Design review of a minibinder against ribosomal protein eS6

The starting design was a three-helix minibinder of 63 residues that laid its first two helices across the strands and loops of its target, small ribosomal subunit protein eS6 from unclassified Halobacteriales. Every structure and binding effect described here was computed, not measured.

Target sequence: MAEFTVAVSDPEDGTTYQVDVSDQDANRFIGREIGEEVDGNAVGLEGYTLEITGGSDDAGRPMREDVRGADLQSVLLEGGTGFNPNRDGEGKRVTVRGREVGDATRQINAVVADRGDTPVADLLGDEA

Starting binder sequence: DPSVEERIDYIDYTLEYTNMSDSEKEFFVKNQVEIQLEQMSEEEQIEFLEKLIKLLKEYLKRR

Backbone model:
């Protein structure tokens, strides 16, 4: 019984749309990885294709493309963070989620990859 | 079960180290507030919100 919120970004208008998905629509995302495409029907965008760009779990841990699987990994931050690692950041361990969408995922970031005939705003706009 | 401080650290890391647009970051924060408050006692909720506000003020100063 999977359930996510999908943040759909439309590069044409620069807007991000929120779509809640569950059940069969959510299952279309399970097992997909960052960089893979999903049929836009899963979020109500018939004729579109979306690309997964990221996601987060229920504690705010981000998915990382360079980490395999859907599980948590403890990664060591070294001088690649832009911080001064010789202060508080040296040897800091952070918990991230792997690149694969799984049951712990609560948010998915996706971007329009292939456009359909109907504008995104007409399909998803003002979904209050 | 992560502590409030750990959850704030995860949000901080996500905002700093993921390639999200400004609108995606706004959505992420709003969505995470809703998700995480449901997981917390009243005392934890107050602590979380106080720390989150501090984090966001610092984040905006750095931009």
């Amino acid at each position: 019984m999977a359930e996510f919120t999908v943040a759909v970004s439309d590069p044409e208008d620069g807007t991000t749309y929120q779509v809640d998905v569950s059940d069969q629509d959510a299952n279309r995302f399970i097992g997909r990885e960052i960089g893979e495409e999903v049929d836009g029907n899963a979020v109500g965008l018939e004729g579109y294709t979306l690309e997964i760009t990221g996601g987060s779990d229920d504690a705010g841990r981000p998915m990382r493309e360079d980490v395999r699987g859907a599980d948590l990994q403890s990664v060591l931050l070294e001088g690649g963070t832009g911080f001064n690692p010789n202060r508080d950041g040296e040897g800091k361990r952070v918990t991230v989620r792997g690149r694969e969408v799984g049951d712990a995922t609560r948010q998915i970031n996706a971007v329009v990859a292939d456009r359909g005939d109907t504008p995104v705003a007409d399909l998803l706009g003002d979904e209050a | 079960d992560p502590s409030v401080e750990e959850r704030i650290d995860y949000i901080d890391y996500t905002l700093e180290y993921t390639n999200m647009s400004d609108s995606e970051k706004e959505f992420f924060v709003k969505n995470q507030v809703e998700i995480q408050l449901e997981q917390m006692s009243e005392e934890e909720q107050i602590e979380f919100l106080e720390k989150l506000i501090k984090l966001l003020k610092e984040y905006l100063k750095r931009r």

On binder helix 1, Tyr10 and Tyr13 covered the target's surface around Arg61, Pro62 and Leu77. On helix 2, Ser23, Glu24 and Phe27 met the target strands bearing Ser9 and Thr16, while Gln32, Gln36 and Gln39 hydrogen-bonded to the backbone of the target's Asp57 to Gly60 loop. This design was the first baseline.

The first mutant was p.Thr14Ile + p.Met20Phe. Binder Thr14 had hydrogen-bonded to the backbone of target Gly60, and Met20 had grazed target Asn109. The variant was predicted to be a much weaker binder than the baseline. It could not be placed reliably, so the lost hydroxyl and added bulk were only possible causes.

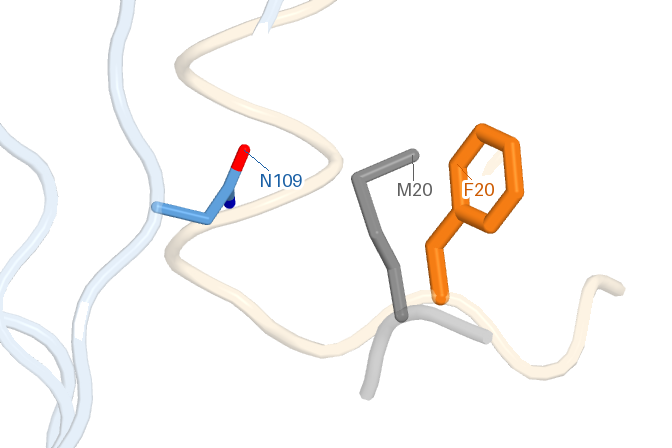
p.Met20Phe laid onto the earlier pose, with the old side chain gray, the new one orange and target Asn109 blue. Dashes in these pictures mark polar contacts in a single prediction; the discussion ignores those that don't recur across predictions.

In p.Thr14Gln + p.Phe27Ala, the same threonine changed along with a ring that had rested on target Thr5, Ala7 and Gln18. The pair was worth a look because it hardly moved predicted binding. Binder Gln14 kept the bond to target Gly60, and Ala27 settled against target Thr16 and Gln18, suggesting that the ring was dispensable. Neither swap was kept.

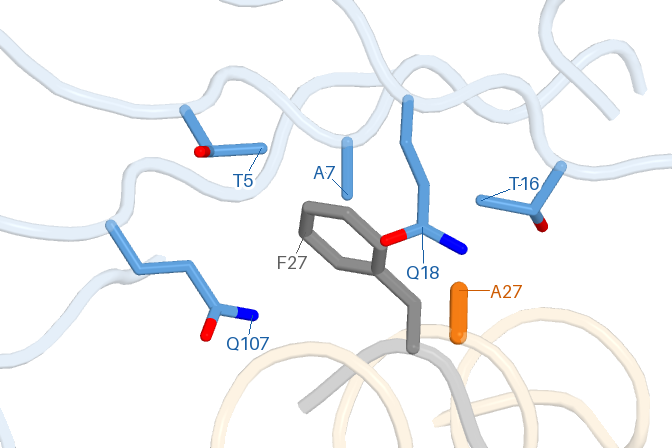
p.Phe27Ala beside target Thr5, Ala7, Thr16 and Gln18.

Next came p.Tyr13Met + p.Glu24Arg + p.Phe27Asp. Besides the ring at 27, it replaced binder Tyr13, which had lain on target Pro62, Leu77, Val94 and Val96 and bonded to Arg64, and binder Glu24, which had bonded to target Ser9. With these swaps applied, predicted binding went down sharply. No trustworthy complex emerged; stripping an aromatic ring from a hydrophobic patch may have contributed, as may the altered charges.

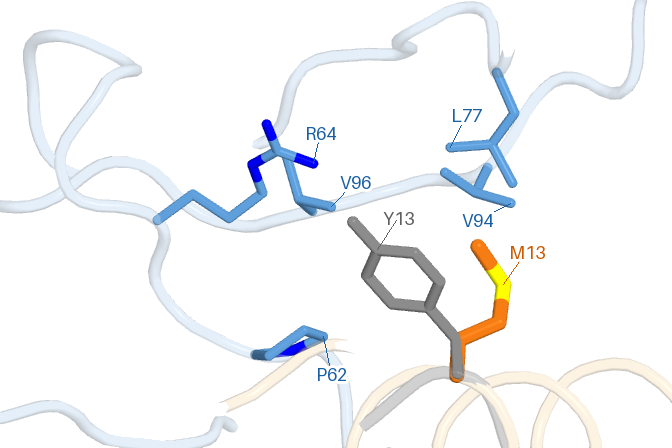
p.Tyr13Met laid onto the earlier pose, near target Pro62, Arg64 and Leu77.

The mutant p.Tyr17Asn + p.Phe27Asn + p.Gln36Glu replaced residues that had touched, respectively, target Thr81 and Phe83, the strands around Ala7, and Ala59. Binding-wise, it was predicted to be severely impaired. Its placement was too uncertain for contacts to explain why.

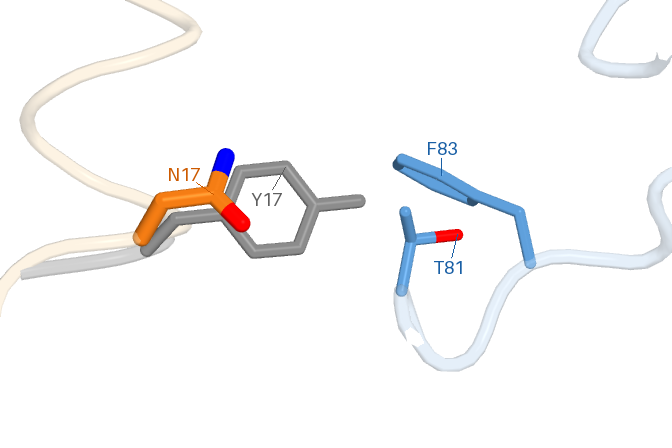
p.Tyr17Asn laid onto the earlier pose, near target Thr81 and Phe83.

Before p.Glu24Val + p.Gln39Asn, the two binder residues had hydrogen-bonded to target Ser9 and the Asp58 backbone. For this pair, the model expected binding to hold, and the baseline stayed. Val24 leaned on target Asn109, while the shorter Asn39 scarcely reached target Asp58. Either those bonds mattered little or new contacts made up for them.

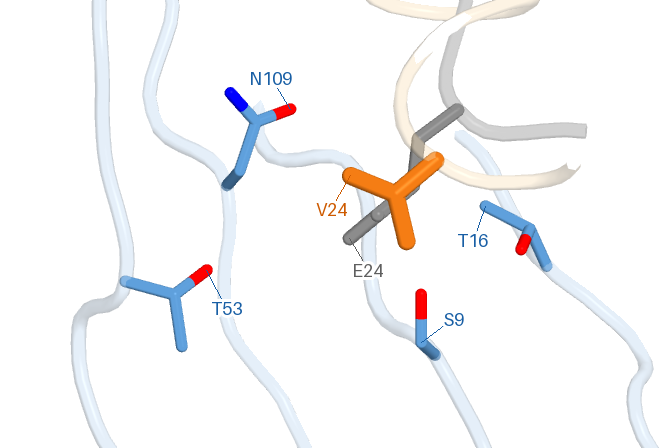
p.Glu24Val among target Ser9, Thr16, Thr53 and Asn109.

In p.Asp12Glu + p.Phe27Ala, an aspartate with no steady partner was lengthened, and the ring on target Thr5, Ala7 and Gln18 was removed again. This variant was predicted to be a stronger binder and became the baseline. Glu12 reached target Phe83, Ala27 met target Thr16 and Gln18, and binder Asp9 formed a salt bridge with target Lys92. The latter two changes had also appeared without a gain, so glutamate's reach plausibly helped, though it was never tested alone.

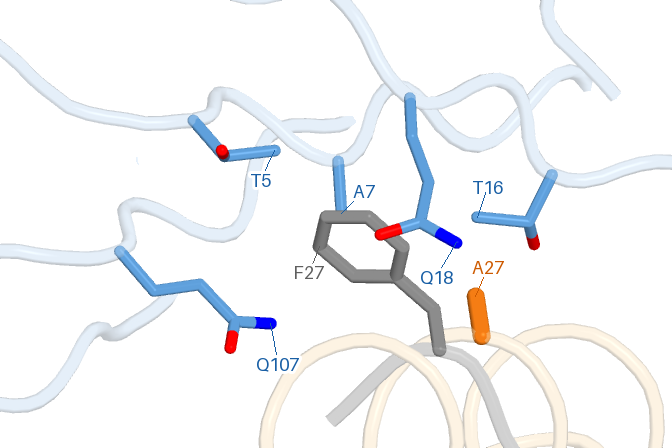
p.Phe27Ala with target Thr5, Ala7, Thr16, Gln18 and Gln107.

The mutant p.Glu12Gly + p.Glu16Asp + p.Glu24Gln + p.Ala27Gly altered two glutamates lying on target Phe83 and two residues touching target Thr16. It merited attention because it impaired predicted binding. Binder Asp16 bonded to the backbone of target Thr81 and Gly82 instead of covering Phe83, Gln24 kept the bond to target Ser9, and both glycines made only faint contact. Glycine offers little surface and destabilizes helices, which may explain the decline.

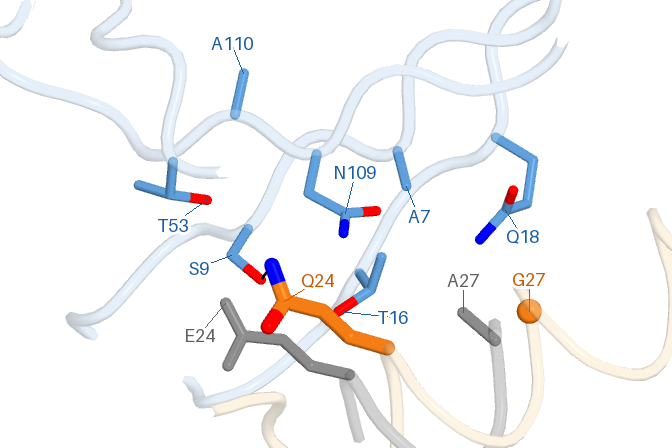
p.Glu24Gln + p.Ala27Gly near target Ser9, Thr16 and Gln18.

With p.Tyr10Asn + p.Thr14Ile + p.Ala27Ser + p.Phe28Ala, the broadest contact at stake was that of binder Tyr10, across target Ala59 to Pro62 and Thr95. Ala27 had sat on the target strands, while Thr14 and Phe28 touched only lightly. When the swaps were applied, computed binding went down. Asn10 bonded to the backbone of target Ala59 and Ser27 to target Gln18, but Ile14 found no steady partner. The new bonds apparently did not repay the lost packing.

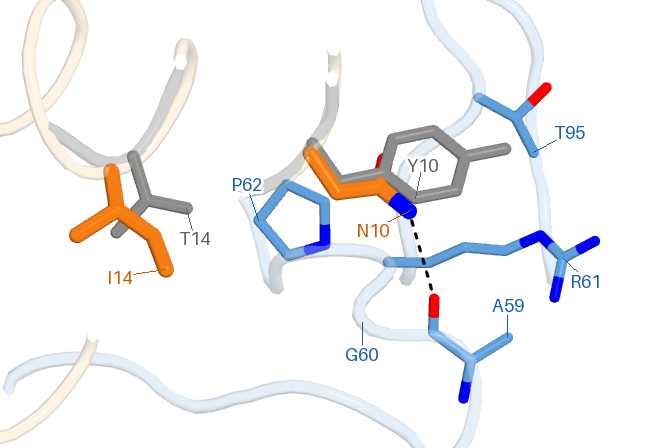
p.Tyr10Asn + p.Thr14Ile beside target Ala59 to Pro62 and Thr95.

In p.Glu12Lys + p.Tyr17Arg + p.Glu24Asp + p.Ala27Leu, the first two positions had touched target Phe83 and Leu77, and the others the strands around target Thr16. Predicted binding was impaired. Asp24 and Leu27 still met the strands, but Lys12 and Arg17 held no steady contact, suggesting that long, positive side chains suited the hydrophobic patch poorly at these positions.

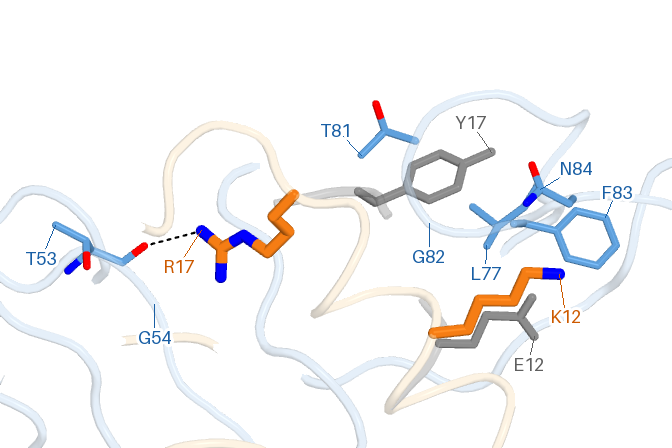
p.Glu12Lys + p.Tyr17Arg near target Leu77, Thr81 and Phe83.

The mutant p.Tyr10Gly + p.Glu16Tyr + p.Phe28Val + p.Ile35Met removed the ring spanning target Ala59 to Pro62. Glu16 had touched target Phe83, Phe28 had grazed target Gln107, and Ile35 had lain on target Asp58 and Arg106. The model expected binding to rise, and all four swaps entered the baseline. Tyr16 covered target Gly82 and Phe83, Val28 fitted against target Gln107, and Met35 kept its predecessor's partners. Gly10 made little contact, so better packing elsewhere probably outweighed the missing ring.

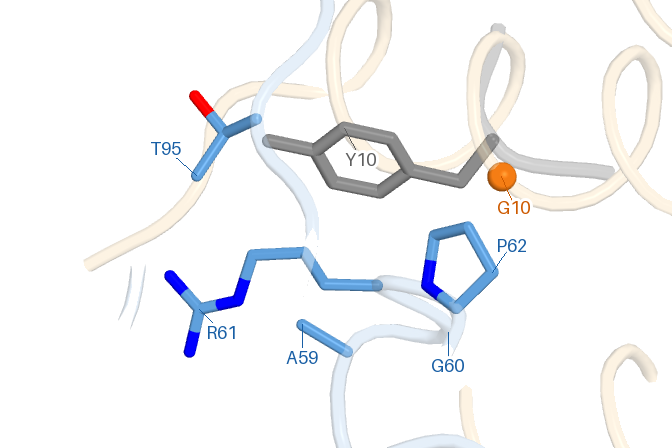
p.Tyr10Gly beside target Ala59 to Pro62 and Thr95.

Before p.Tyr17Phe + p.Ala27Arg, the tyrosine had rested on target Leu77, Gly80 and Phe83, and the alanine on target Thr16 and Gln18. The variant was about the same as the baseline in predicted binding and was not kept. Phe17 retained target Leu77 and Phe83, suggesting that the ring mattered more than its hydroxyl. Arg27 bonded to target Gln18 and the Ala128 backbone without evident benefit.

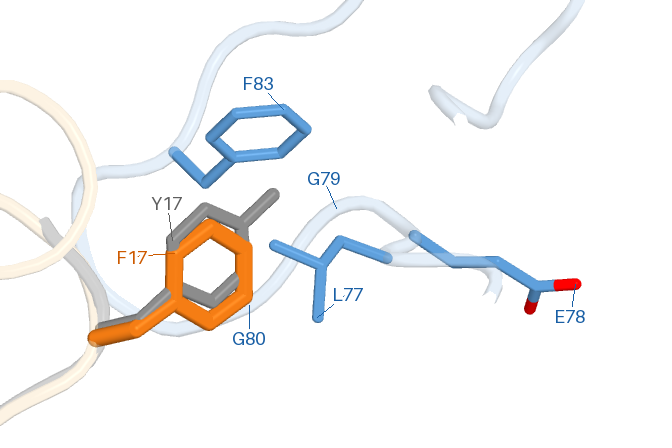
p.Tyr17Phe near target Leu77, Gly80 and Phe83.

In p.Tyr13Trp + p.Met20Phe + p.Gln32Arg, three side chains grew. Tyr13 had touched target Pro62 and Leu77 and bonded to Arg64, Met20 had met target Asn109, and Gln32 had brushed target Ser56 and Gly60. The set was notable for greatly impairing modelled binding. Trp13 lost the Leu77 contact and the Arg64 bond. Although Phe20 and Arg32 gained contacts, binder Ser23 and Asn31 lost hydrogen bonds, perhaps because the added bulk disturbed the seating of helix 2.

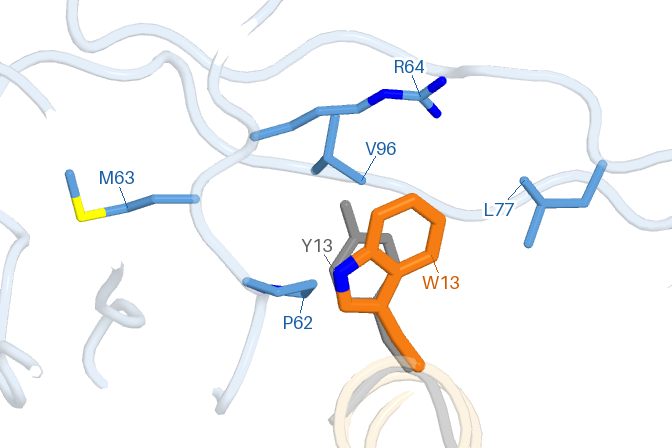
p.Tyr13Trp among target Pro62, Arg64, Leu77 and Val96.

The mutant p.Gln36Tyr + p.Arg62Phe replaced a glutamine lying on target Ala59 and a helix 3 arginine bonded to target Asn84. With both applied, expected binding went down steeply. Tyr36 bonded to the backbone of target Gly60 and Phe62 met target Phe83, but binder Met35 left target Asp58 and Arg106. The new ring at 36 may have pried its neighbor away.

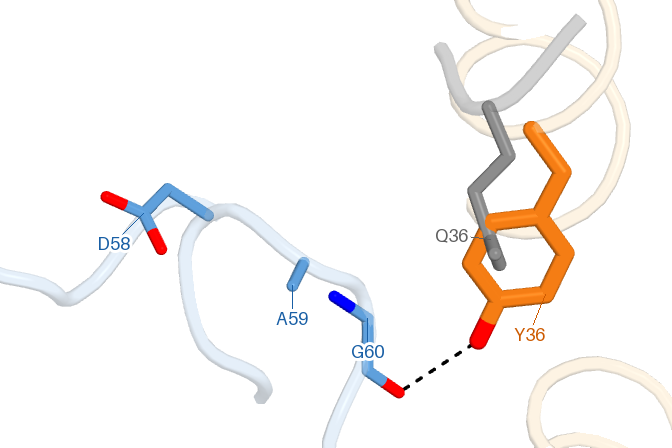
p.Gln36Tyr beside target Asp58, Ala59 and Gly60.

Next was p.Met20Thr + p.Glu24Pro + p.Asn31Met + p.Gln39Tyr. Met20 had touched target Asn109, Glu24 had bonded through its backbone to target Thr16, and the two amides had bonded to target Gln107 and Asp58. Binding-wise, the variant was predicted to be badly impaired. The binder shifted, losing those bonds and the ones from its Ser23. Proline lacks a backbone amide hydrogen and may have disrupted this network, though the other swaps also removed bonding groups.

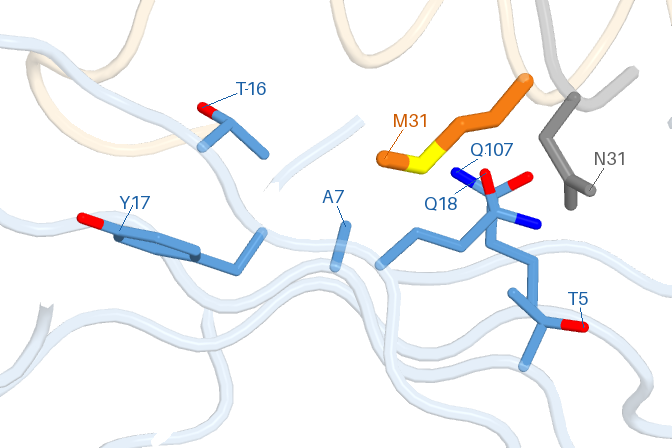
p.Asn31Met near target Thr5, Ala7, Gln18 and Gln107.

Before p.Met20Leu + p.Gln32Ile + p.Glu34Lys, Met20 had rested on target Asn109, Gln32 had skimmed target Ser56, Gly60 and Gln107, and Glu34 had no steady partner. For these swaps, the model expected binding to rise, and the mutant became the baseline. The new side chains made little or no contact, leaving the gain without a direct explanation. Elsewhere, binder Glu6 bonded to target Thr95, Tyr13 regained target Val96, and Gln36 bonded to the backbone of target Asp58, hinting at subtly better seating.

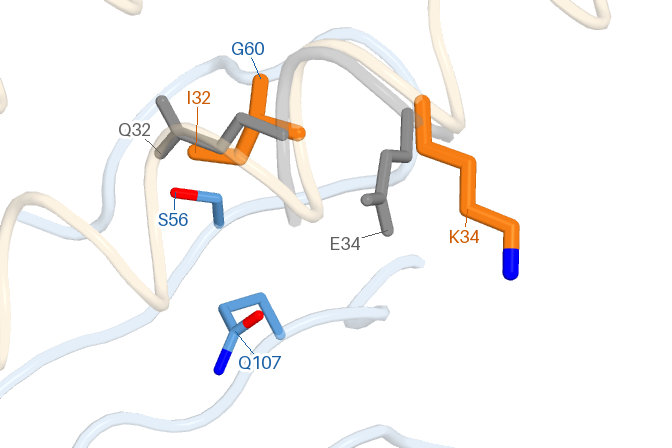
p.Gln32Ile + p.Glu34Lys with target Ser56, Gly60 and Gln107.

The mutant p.Arg7Tyr + p.Asp9Asn + p.Glu12Arg + p.Tyr16Gln reworked helix 1. Arg7 had grazed target Ala59, both acids had formed salt bridges with target Lys92, and Tyr16 had covered target Phe83. It was predicted to be a far weaker binder than the baseline. No dependable arrangement was found, but replacing negative charge with positive beside a lysine, while deleting an aromatic contact, was a plausible cause.

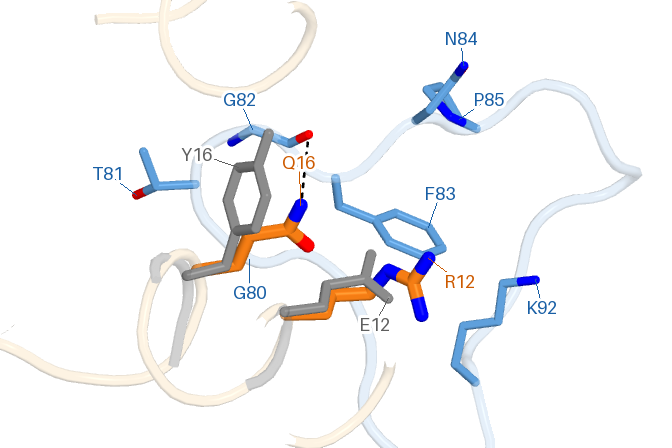
p.Glu12Arg + p.Tyr16Gln laid onto the earlier pose, near target Phe83 and Lys92.

In p.Tyr16Glu + p.Glu24Ala + p.Val28Tyr + p.Asn31Leu, the first three positions had touched target Phe83, Ser9 and Gln107, respectively, and the fourth had hydrogen-bonded to Gln107. The combination deserved a look because it sharply reduced predicted binding. Glu16 only brushed target Thr81, Tyr28 made glancing contacts, and Leu31 touched target Gln107 but could not bond to it. Losing both the Phe83 packing and that bond probably contributed.

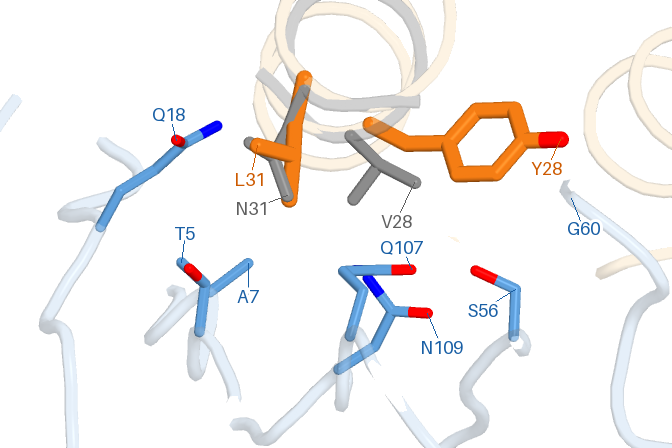
p.Val28Tyr + p.Asn31Leu near target Thr5, Gln18, Ser56 and Gln107.

The mutant p.Arg7Asn + p.Asn31Gln + p.Ile32Gln lengthened the amide bonded to target Gln107 and replaced light contacts with target Ala59, Ser56 and Gly60. Once these swaps were applied, computed binding went far down. The complex could not be modelled with confidence, so a poor fit of the longer amide remained a guess.

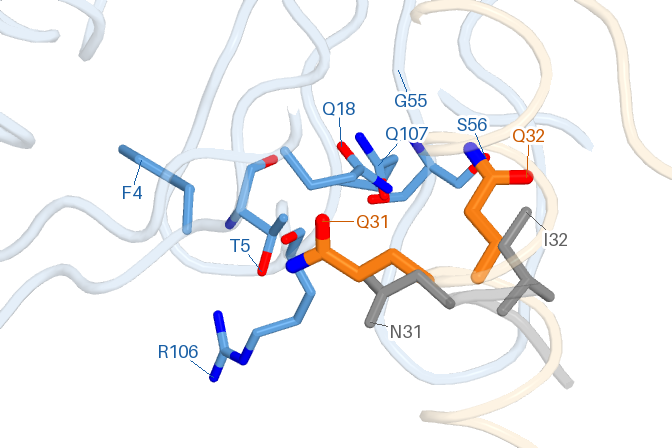
p.Asn31Gln + p.Ile32Gln laid onto the earlier pose, near target Thr5, Ser56 and Gln107.

The best design overall carried p.Tyr10Gly + p.Asp12Glu + p.Glu16Tyr + p.Met20Leu + p.Phe27Ala + p.Phe28Val + p.Gln32Ile + p.Glu34Lys + p.Ile35Met. It had a confidently modelled interface and was predicted to bind far better than the start.

Final binder sequence: DPSVEERIDGIEYTLYYTNLSDSEKEAVVKNIVKMQLEQMSEEEQIEFLEKLIKLLKEYLKRR

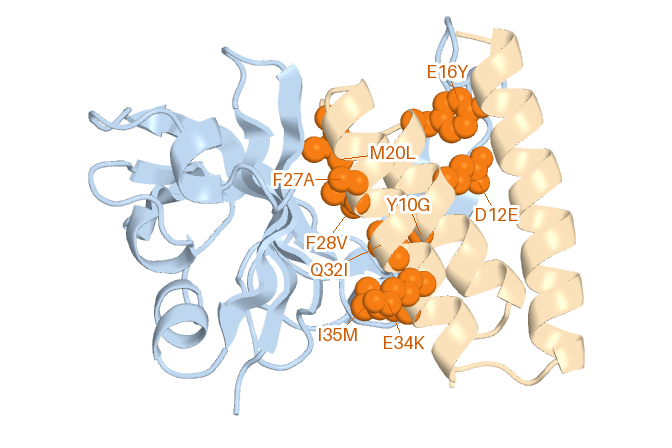
The final complex, with the target pale blue, the binder pale orange and side chains that differ from the start as orange spheres.

Because swaps always came in groups, preferences at single positions remained inferences. Along helix 1 and the following loop, the predictions favored acids at binder positions 6, 9 and 12, facing target Arg61 and Lys92. They favored tyrosine at 13, packing on target Pro62, Leu77 and Val96 while bonding to Arg64, and aromatic rings at 16 and 17 against target Phe83 and Leu77.

On helix 2, the predictions favored compact side chains and well-placed hydrogen bonds: Ser23 to target Gly14 and Thr16, Asn31 to target Gln107, and Gln36 to the target's Asp58 backbone. Alanine sufficed at 27 and valine at 28, with a hydrophobic side chain at 35 over target Asp58 and Arg106. They disfavored combinations that put positive charge at binder position 12, proline at 24 or bulky rings at 20 or 36, or that replaced Tyr13 or Asn31.